# Reading mutations in a minibinder against a bacterial Ig-like domain

The target, an Ig-like domain-containing protein from Enterobacterales: MRKTIGLIAILLVSSSTTATAGNNVYVKLSCENNTTVDITLKQQEQVGWADLSTPNGTRRAKFFMGAEDDKGVNSLTFSSLGIAFNIDYTADKKFTLKMISGGSGEYSCSVM

The starting design, a 94-residue helical minibinder: SSLIYPILLKEILLVAKGRGKLGRELSDEEIERYADAFESVFRDILAEAREAGVELSDEEEEEIVRAFRAAAKAILRGEPVSPETLAYFKRLAQ

The two are predicted to dock like this:
Amino acid sequence: MRKTIGLIAILLVSSSTTATAGNNVYVKLSCENNTTVDITLKQQEQVGWADLSTPNGTRRAKFFMGAEDDKGVNSLTFSSLGIAFNIDYTADKKFTLKMISGGSGEYSCSVM
Amino acid sequence: SSLIYPILLKEILLVAKGRGKLGRELSDEEIERYADAFESVFRDILAEAREAGVELSDEEEEEIVRAFRAAAKAILRGEPVSPETLAYFKRLAQ
């Protein structure tokens, strides 16, 4: 099973026969603090973005990097001029928004 | 300008944090692919800064991007950033 299928919000699962091909991957999260995060990733290019929406508006950050640590926690890092944040998740579909700049705090999230 | 250095430093720290989470060595091909992605994001951030009024010529942008890419690749390899690149960052910070 490909790693991208483990991203529980995938509406379109890449079934590419090669690692170099893929589809857009969608993840939409509802987080504490009246925040939503709408993630789109292009697996082949390692390119994507996340729209972070609050009552004050929507800000886009570009996908910077993904990593998996030795405890099985996956981290997706997004960055733009005004904000940077991580979306951390595990195989059990627990998501956490962790602000790095342009905000503060960590917030529990669920797939919409 | 002084506004560029904080931007550069933030992106370098993001590279370092991300590298620190990777539990394995990266191949040369993987390093180039990461560096391409980091550079693309960094160029977009610099474009946002220029649109917001930060003065940055095309020549200055290329110089900064080159230094950023070099630093990012060193970090991805688990190597120290070169003295030349560090000296450049120090000059930029002034």
């Amino acid at each position: 099973m490909r790693k991208t299928i483990g991203l529980i919000a995938i509406l379109l699962v890449s079934s590419s026969t090669t690692a170099t091909a893929g589809n857009n991957v969608y993840v939409k999260l509802s987080c504490e603090n009246n925040t939503t995060v709408d993630i789109t990733l292009k697996q082949q290019e390692q390119v994507g973005w996340a729209d972070l929406s609050t009552p004050n508006g929507t800000r886009r950050a570009k996908f910077f990097m993904g990593a998996e640590d030795d405890k099985g926690v996956n981290s997706l890092t997004f960055s733009s001029l005004g904000i940077a944040f991580n979306i951390d998740y595990t195989a059990d579909k627990k998501f956490t928004l962790k602000m790095i700049s342009g905000g503060s705090g960590e917030y529990s999230c669920s797939v919409m | 300008s002084s506004l560029i250095y904080p931007i550069l430093l933030k992106e370098i720290l993001l590279v370092a944090k991300g590298r620190g989470k990777l539990g394995r060595e990266l191949s040369d091909e993987e390093i180039e692919r990461y560096a391409d992605a980091f550079e693309s994001v960094f160029r977009d951030i610099l474009a946002e800064a220029r649109e917001a009024g930060v003065e940055l010529s095309d020549e200055e942008e290329e110089e900064i991007v080159r230094a950023f890419r070099a630093a990012a690749k060193a970090i991805l390899r688990g190597e120290p950033v070169s003295p030349e690149t560090l000296a450049y960052f120090k000059r930029l910070a002034q």

The site lies mainly on the target's strands. It offers nonpolar side chains (Phe64, Met65, Ala67, Ile100 and, on a loop, Leu81) among polar ones (Lys62, Ser75, Thr77, Ser79, Asn86). The binder meets it with its first two helices and the loop between them.

All structures and outcomes here come from calculation, and none has been measured in the laboratory. Each candidate makes mutations in the running best, initially the starting design, and is compared with it.

## 1. Y34E

What happens when Tyr34, in binder helix 2, becomes glutamate?

Result: The mutation is predicted to be strongly deleterious. Tyr34 packs against target Met65, whereas the candidate has no reliable binding pose. A short, charged side chain is probably a poor substitute for an aromatic ring beside methionine.

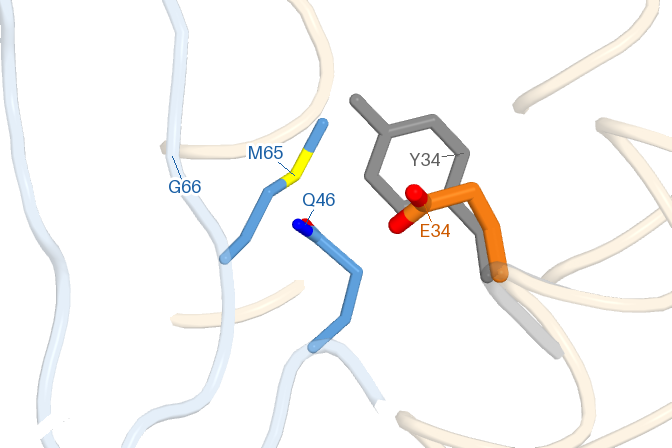
Y34E overlaid on the earlier pose near target Gln46, Met65 and Gly66, with the old side chain gray, the new one orange and target residues blue. In every panel, a dashed line is a polar contact in that particular model; some don't hold up in repeat predictions, and the text doesn't count them.

## 2. D44Y+I45R

How does helix 2 respond to tyrosine at 44 and arginine at 45?

Result: The calculation strongly disfavors the pair. Binder Asp44 forms a salt bridge with target Lys62, and Ile45 rests against target Ser80 and Leu81; after mutation, the binder cannot be placed with confidence. Losing the charge pair or putting a charge beside leucine could each be responsible.

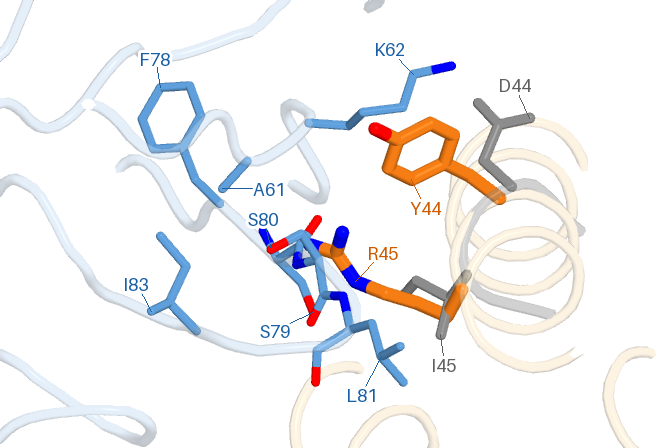
D44Y+I45R overlaid on the earlier pose, near target Lys62, Ser80 and Leu81.

## 3. L22F+D44F

What follows from phenylalanines at loop position 22 and helix 2 position 44?

Result: A large deleterious effect is predicted, with no dependable pose. Binder Leu22 fits against target Met65 and Ala67, where a rigid ring may be too bulky. The Asp44 salt bridge to target Lys62 is also removed again, so neither mutation can be singled out.

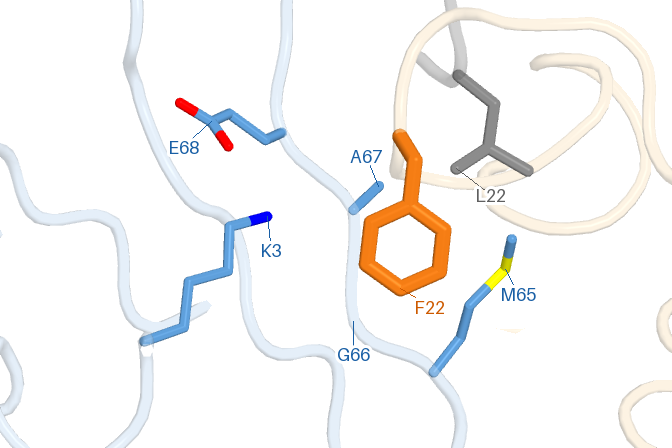
L22F overlaid on the earlier pose, near target Met65, Gly66 and Ala67.

## 4. P6E

What does replacing Pro6 with glutamate do in helix 1?

Result: P6E is predicted to be beneficial and joins the running best. Neither residue makes a lasting contact with the target, so the interface offers no explanation. Glutamate may simply suit the helix better, since proline lacks a backbone NH for hydrogen bonding.

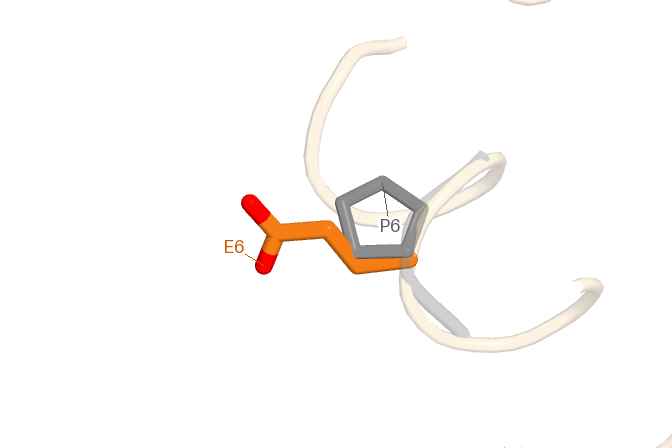
P6E with the old binder overlaid on the new pose, and no target residue near enough to draw.

## 5. E11D+F38Y

How do two conservative mutations fare, one in each contacting helix?

Result: Together they are strongly disfavored by the calculation. Binder Asp11 keeps the hydrogen bond to target Ser79 and adds packing on Phe64, while Tyr38, like Phe38, touches Phe64 and Met65. However, the pose shifts: binder Leu22 leaves Met65 and Ala67, and Tyr34 leaves Met65. Preserving local contacts may not compensate for disturbing those farther away.

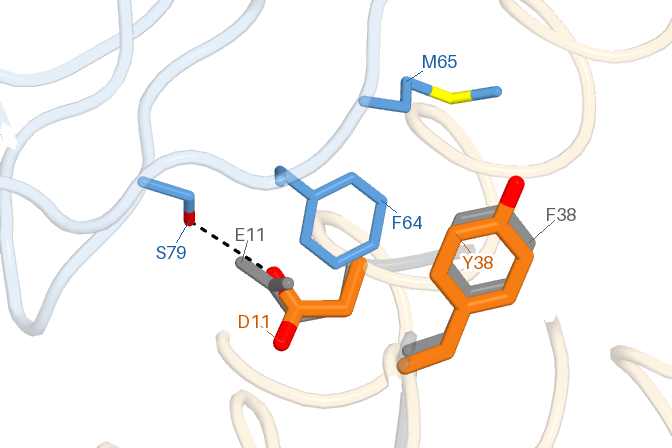
E11D+F38Y with target Phe64, Met65 and Ser79.

## 6. E11A+E30F+Y34F

What if Glu11 in helix 1 becomes alanine, while Glu30 and Tyr34 in helix 2 become phenylalanine?

Result: The combination is predicted to be highly deleterious and yields no trustworthy pose. Alanine cannot reproduce binder Glu11's hydrogen bond to target Ser79. Phe34 keeps the ring that meets target Met65 but lacks the hydroxyl, and Glu30 has no persistent contact to lose. Their separate effects remain unknown.

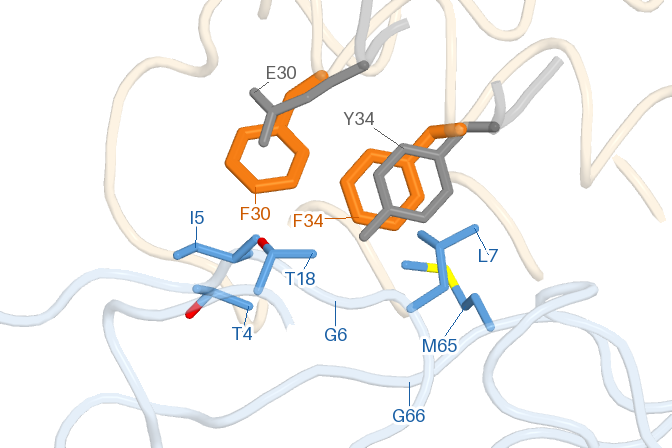
E30F+Y34F with target Thr18, Met65 and Gly66.

## 7. L14F+K21R+A37V

What comes of larger side chains at 14 and 21 in helix 1 and at 37 in helix 2?

Result: The calculation weighs heavily against this candidate, whose placement is uncertain. Before mutation, binder Leu14 nestles among target Phe64, Thr77 and Ile100, Lys21 hydrogen-bonds to target Ser75, and Ala37 grazes target Gln46. Crowding at 14 is plausible, but no mutation is isolated.

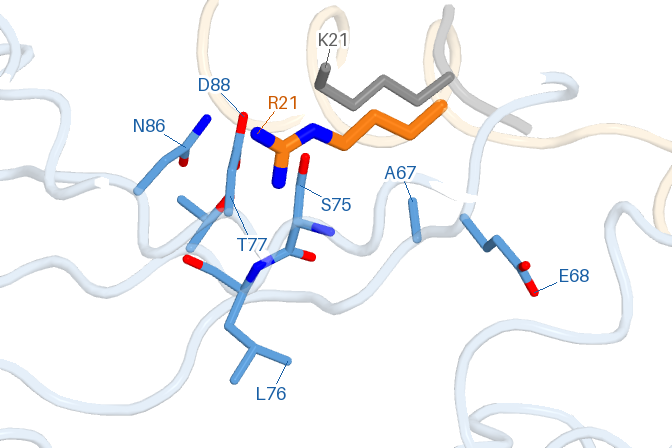
K21R overlaid on the earlier pose, near target Ser75, Asn86 and Asp88.

## 8. E30W

What is the effect of tryptophan in place of Glu30 in helix 2?

Result: This single mutation is predicted to be strongly deleterious. Glu30 has no regular target partner in the running best, yet Trp30 leaves the binder without a reliable pose. The contacts do not explain this, though a large ring might obstruct the nearby target loop around Thr20.

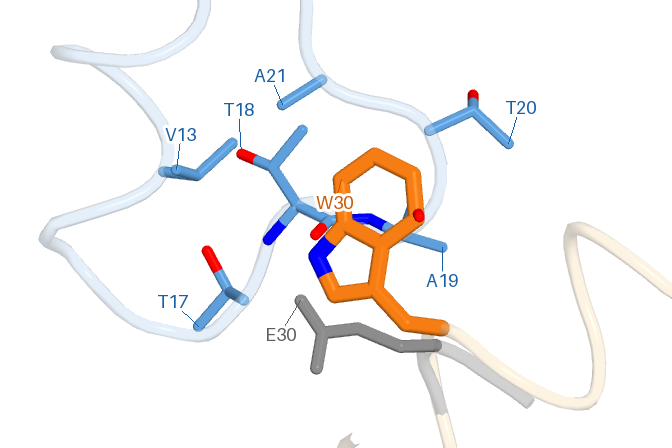
E30W overlaid on the earlier pose, near target Thr18, Ala19 and Thr20.

## 9. K10I+E30W

What happens when isoleucine at 10, in helix 1, accompanies Trp30?

Result: This pair is also strongly disfavored, with no credible pose. Binder Lys10 hydrogen-bonds to target Ser79 and the backbone of Ser80, which an isoleucine side chain cannot do. Because E30W alone already has a large effect, the cost of K10I cannot be judged.

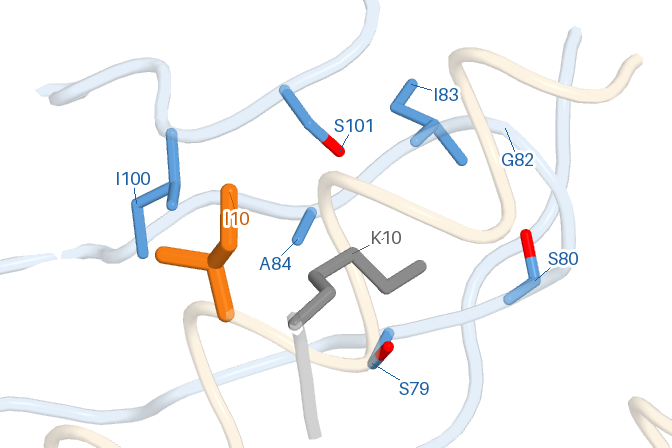
K10I overlaid on the earlier pose, near target Ser79, Ser80 and Ile83.

## 10. K17Q+F38Q

How do glutamines perform at 17 in helix 1 and 38 in helix 2?

Result: The calculation favors the pair, and both enter the running best. Binder Lys17 only brushes target Asn86 and Ile100, whereas Gln17 hydrogen-bonds to Asn86. Gln38 keeps the packing on target Phe64 but gives up Met65.

Elsewhere, binder Lys10, Gly23 and Tyr34 gain hydrogen bonds to the backbones of target Ile83, Glu68 and Gly66, respectively, while Ile45 loses contact with Ser79. Better polar pairing may outweigh the lost packing, although the credit cannot be divided between the mutations.

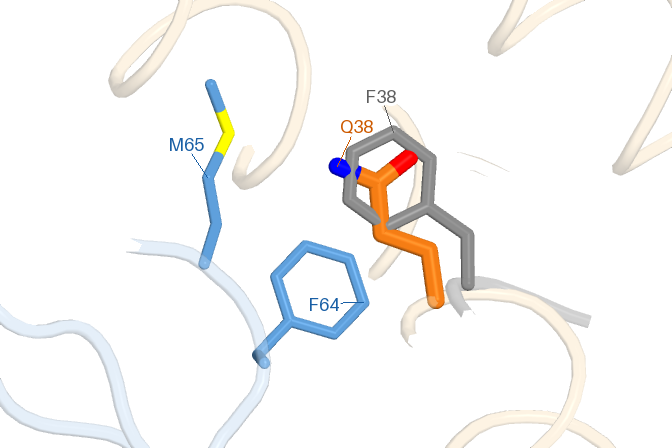
F38Q with target Phe64 and Met65.

## 11. K21R+A37G+P80E

What results from arginine at 21, glycine at 37 and glutamate at loop position 80?

Result: The set is predicted to be neutral and is not kept. Binder Arg21 still packs on target Ser75 but loses Lys21's hydrogen bonds to Ser75 and the Asp69 backbone, along with its salt bridge to Asp88. Gly37 and Glu80 make no stable target contact. Other contacts go too, including binder Gln17's bond to target Asn86, so the contacts do not account for the unchanged outcome.

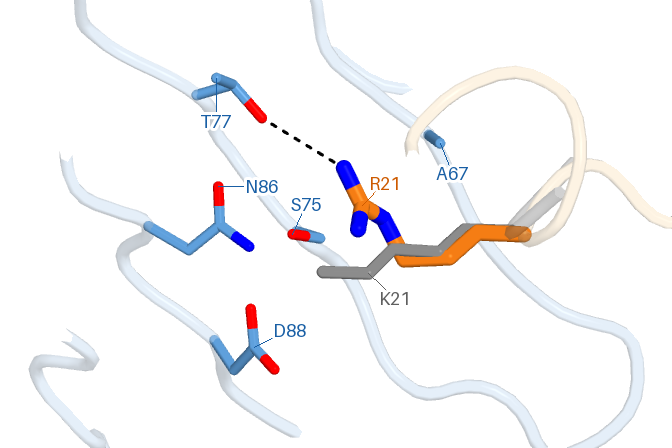
K21R with target Ser75, Thr77 and Asp88.

## 12. G18V

What does a valine do in place of Gly18 in helix 1?

Result: The predicted effect is large and deleterious. Gly18 lies just within reach of target Met65 and Ala67, and Val18 adds packing on Met65 and Thr77. Meanwhile, binder Lys10, Gln17 and Tyr34 lose their hydrogen bonds to target Ile83, Asn86 and Gly66. The branched side chain probably wedges apart surfaces that glycine lets approach closely.

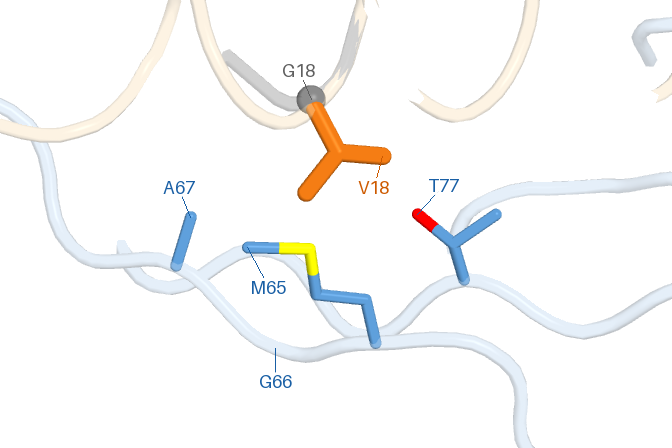
G18V with target Met65, Ala67 and Thr77.

## 13. E48P

How does proline fare at position 48 of helix 2?

Result: E48P is disfavored, though less severely than G18V. Both residues pack on target Leu81. Binder Tyr34 and Gln38 gain contacts with target Gly66 and Phe64, but Leu14 loses Thr77, Gln17 loses Asn86, and binder Phe68 loses Phe64. Proline may distort the helix and so rearrange distant contacts.

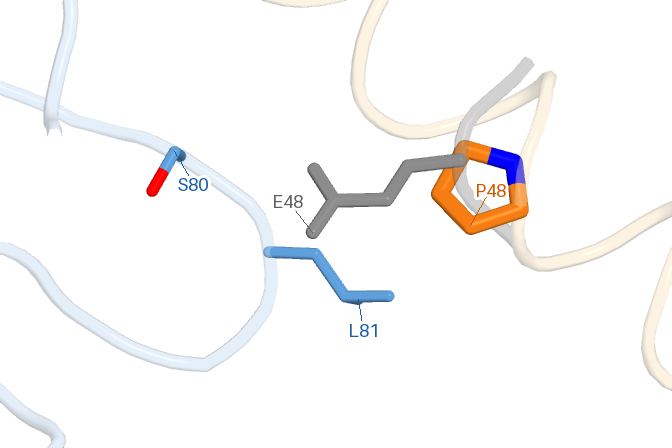
E48P with target Ser80 and Leu81.

## 14. I7V+V41A+F68Q

What follows from smaller side chains at 7, 41 and 68, one in each of the first three helices?

Result: The calculation strongly disfavors this candidate. Binder Ile7 packs on target Leu81, Val41 on Lys62, Phe64 and Ser79, and Phe68 on Phe64. Val7 and Ala41 only skim the surface, and Gln68 makes no sustained contact. Binder Lys10 also loses its bonds to target Ser79 and Ile83. Despite new packing by binder Glu11 and Ile45, the combined loss of nonpolar coverage is the likely cause.

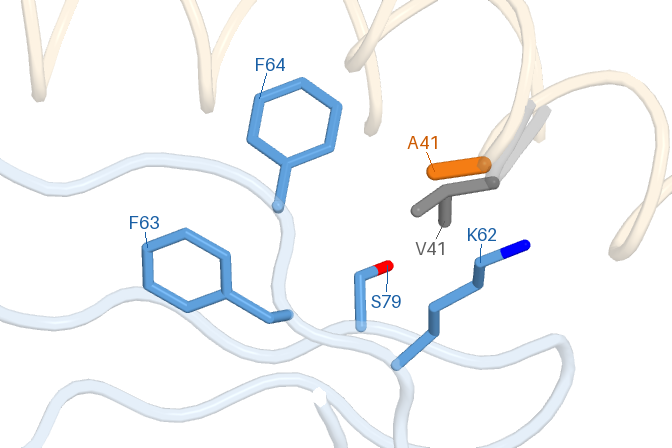
V41A with target Lys62, Phe63, Phe64 and Ser79.

## 15. L22K

What happens when the loop's Leu22 becomes lysine?

Result: L22K is predicted to be highly deleterious. Leucine's packing on target Met65 and Ala67 gives way to a glancing contact with Glu68. The hydrogen bonds from binder Gly23 and Tyr34 to the backbones of target Glu68 and Gly66 also vanish. Leucine seems to anchor the loop in a way that flexible, charged lysine does not.

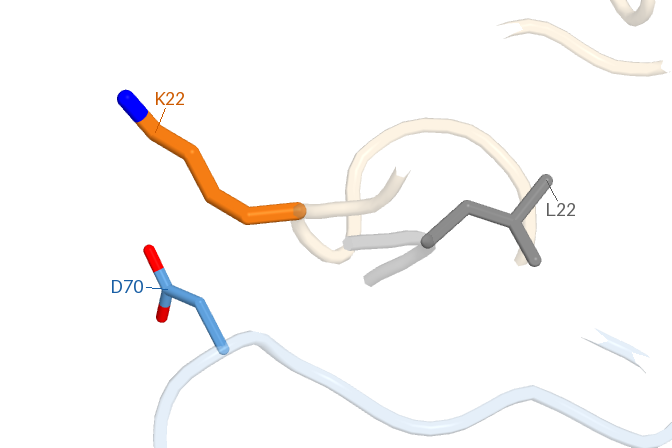
L22K near target Asp70, with the old binder overlaid on the new pose.

## 16. K10R

How does arginine compare with lysine at 10 in helix 1?

Result: The exchange is neutral in the calculation, so Lys10 stays. Binder Arg10 retains hydrogen bonds to target Ser79 and the Ser80 backbone, trades the Ile83 backbone for that of Leu81, and adds contacts with Ser101 and Ala84. Either long hydrogen-bond donor appears to serve, and the extra contacts bring no predicted advantage.

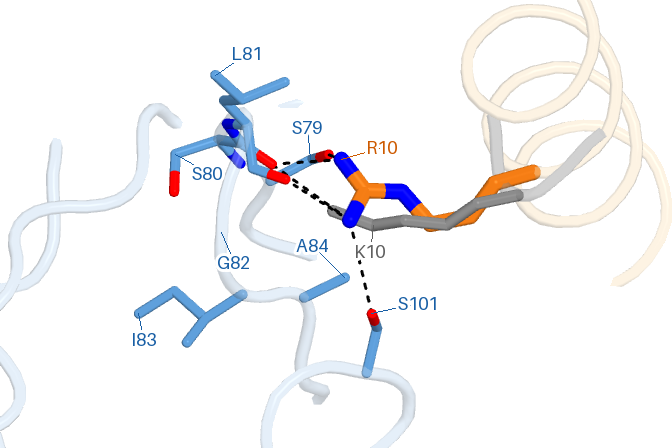
K10R with target Ser79, Ser80, Leu81, Ala84 and Ser101.

## 17. S2P+A16R+A37N

What is the effect of proline at 2 and arginine at 16 in helix 1, with asparagine at 37 in helix 2?

Result: The set is predicted to be beneficial and becomes the running best. Positions 2 and 16 have no lasting target contact before or after. Where binder Ala37 merely grazes the target, Asn37 packs on Gln46 and hydrogen-bonds to the backbones of Phe63 and Phe64. Binder Arg33 gains a backbone hydrogen bond to target Gln46 and Ile45 gains packing on Ser79, while Lys10 loses its bond to Ile83. An amide suits exposed strand backbone, making A37N a plausible contributor, but it is not tested alone.

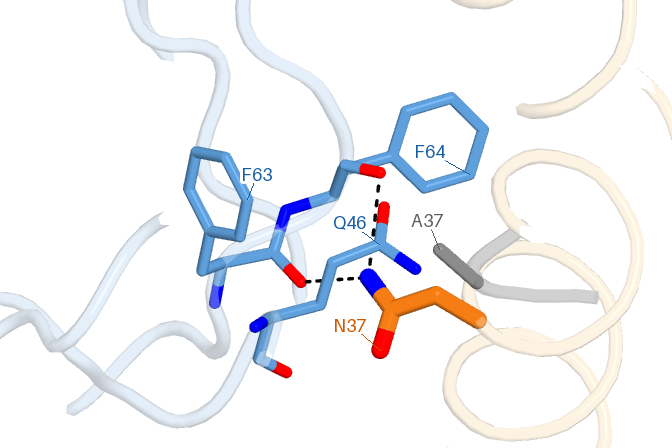
A37N with target Gln46, Phe63 and Phe64.

## What the predictions favor

The best design overall carries S2P+P6E+A16R+K17Q+A37N+F38Q. It is strongly favored over the starting design, and its interface is predicted with confidence.

Its sequence: SPLIYEILLKEILLVRQGRGKLGRELSDEEIERYADNQESVFRDILAEAREAGVELSDEEEEEIVRAFRAAAKAILRGEPVSPETLAYFKRLAQ

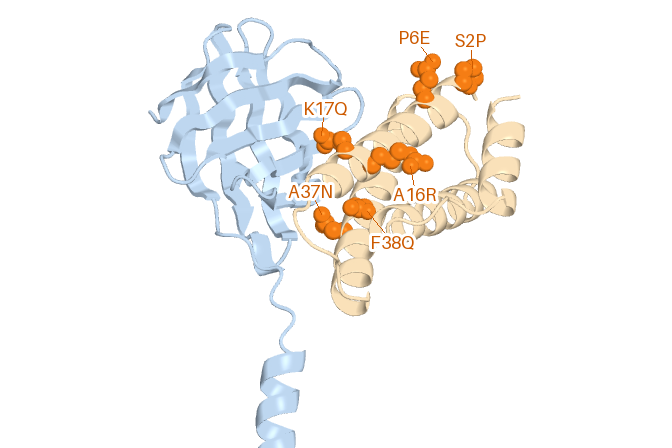
The final complex, with the target pale blue, the binder pale orange and side chains that differ from the start as orange spheres.

The predictions favor well-fitted nonpolar coverage: binder Leu14, Val15 and Val41 around target Phe64, Leu22 and Tyr34 on Met65, and Ile7 and Ile45 on Leu81. Single mutations give the clearest support for leucine at 22, tyrosine at 34 and the absence of a side chain at 18.

Around this core, the favored design supplies polar partners. Lysine or arginine at binder position 10 and glutamate at 11 meet target Ser79, Lys21 meets Ser75, and Asp44 pairs with Lys62. Amides suit binder positions 17 (target Thr77 and Asn86), 37 (the Phe63 and Phe64 backbone) and 38 (packing on Phe64), although each is tested only in combination.

The calculations argue against lysine at 22, glutamate at 34, valine at 18, tryptophan at 30, proline at 48, and shrinking the residues at 7, 41 and 68 together. Added contacts are no guarantee of a predicted gain, particularly when they come at the expense of the fit elsewhere.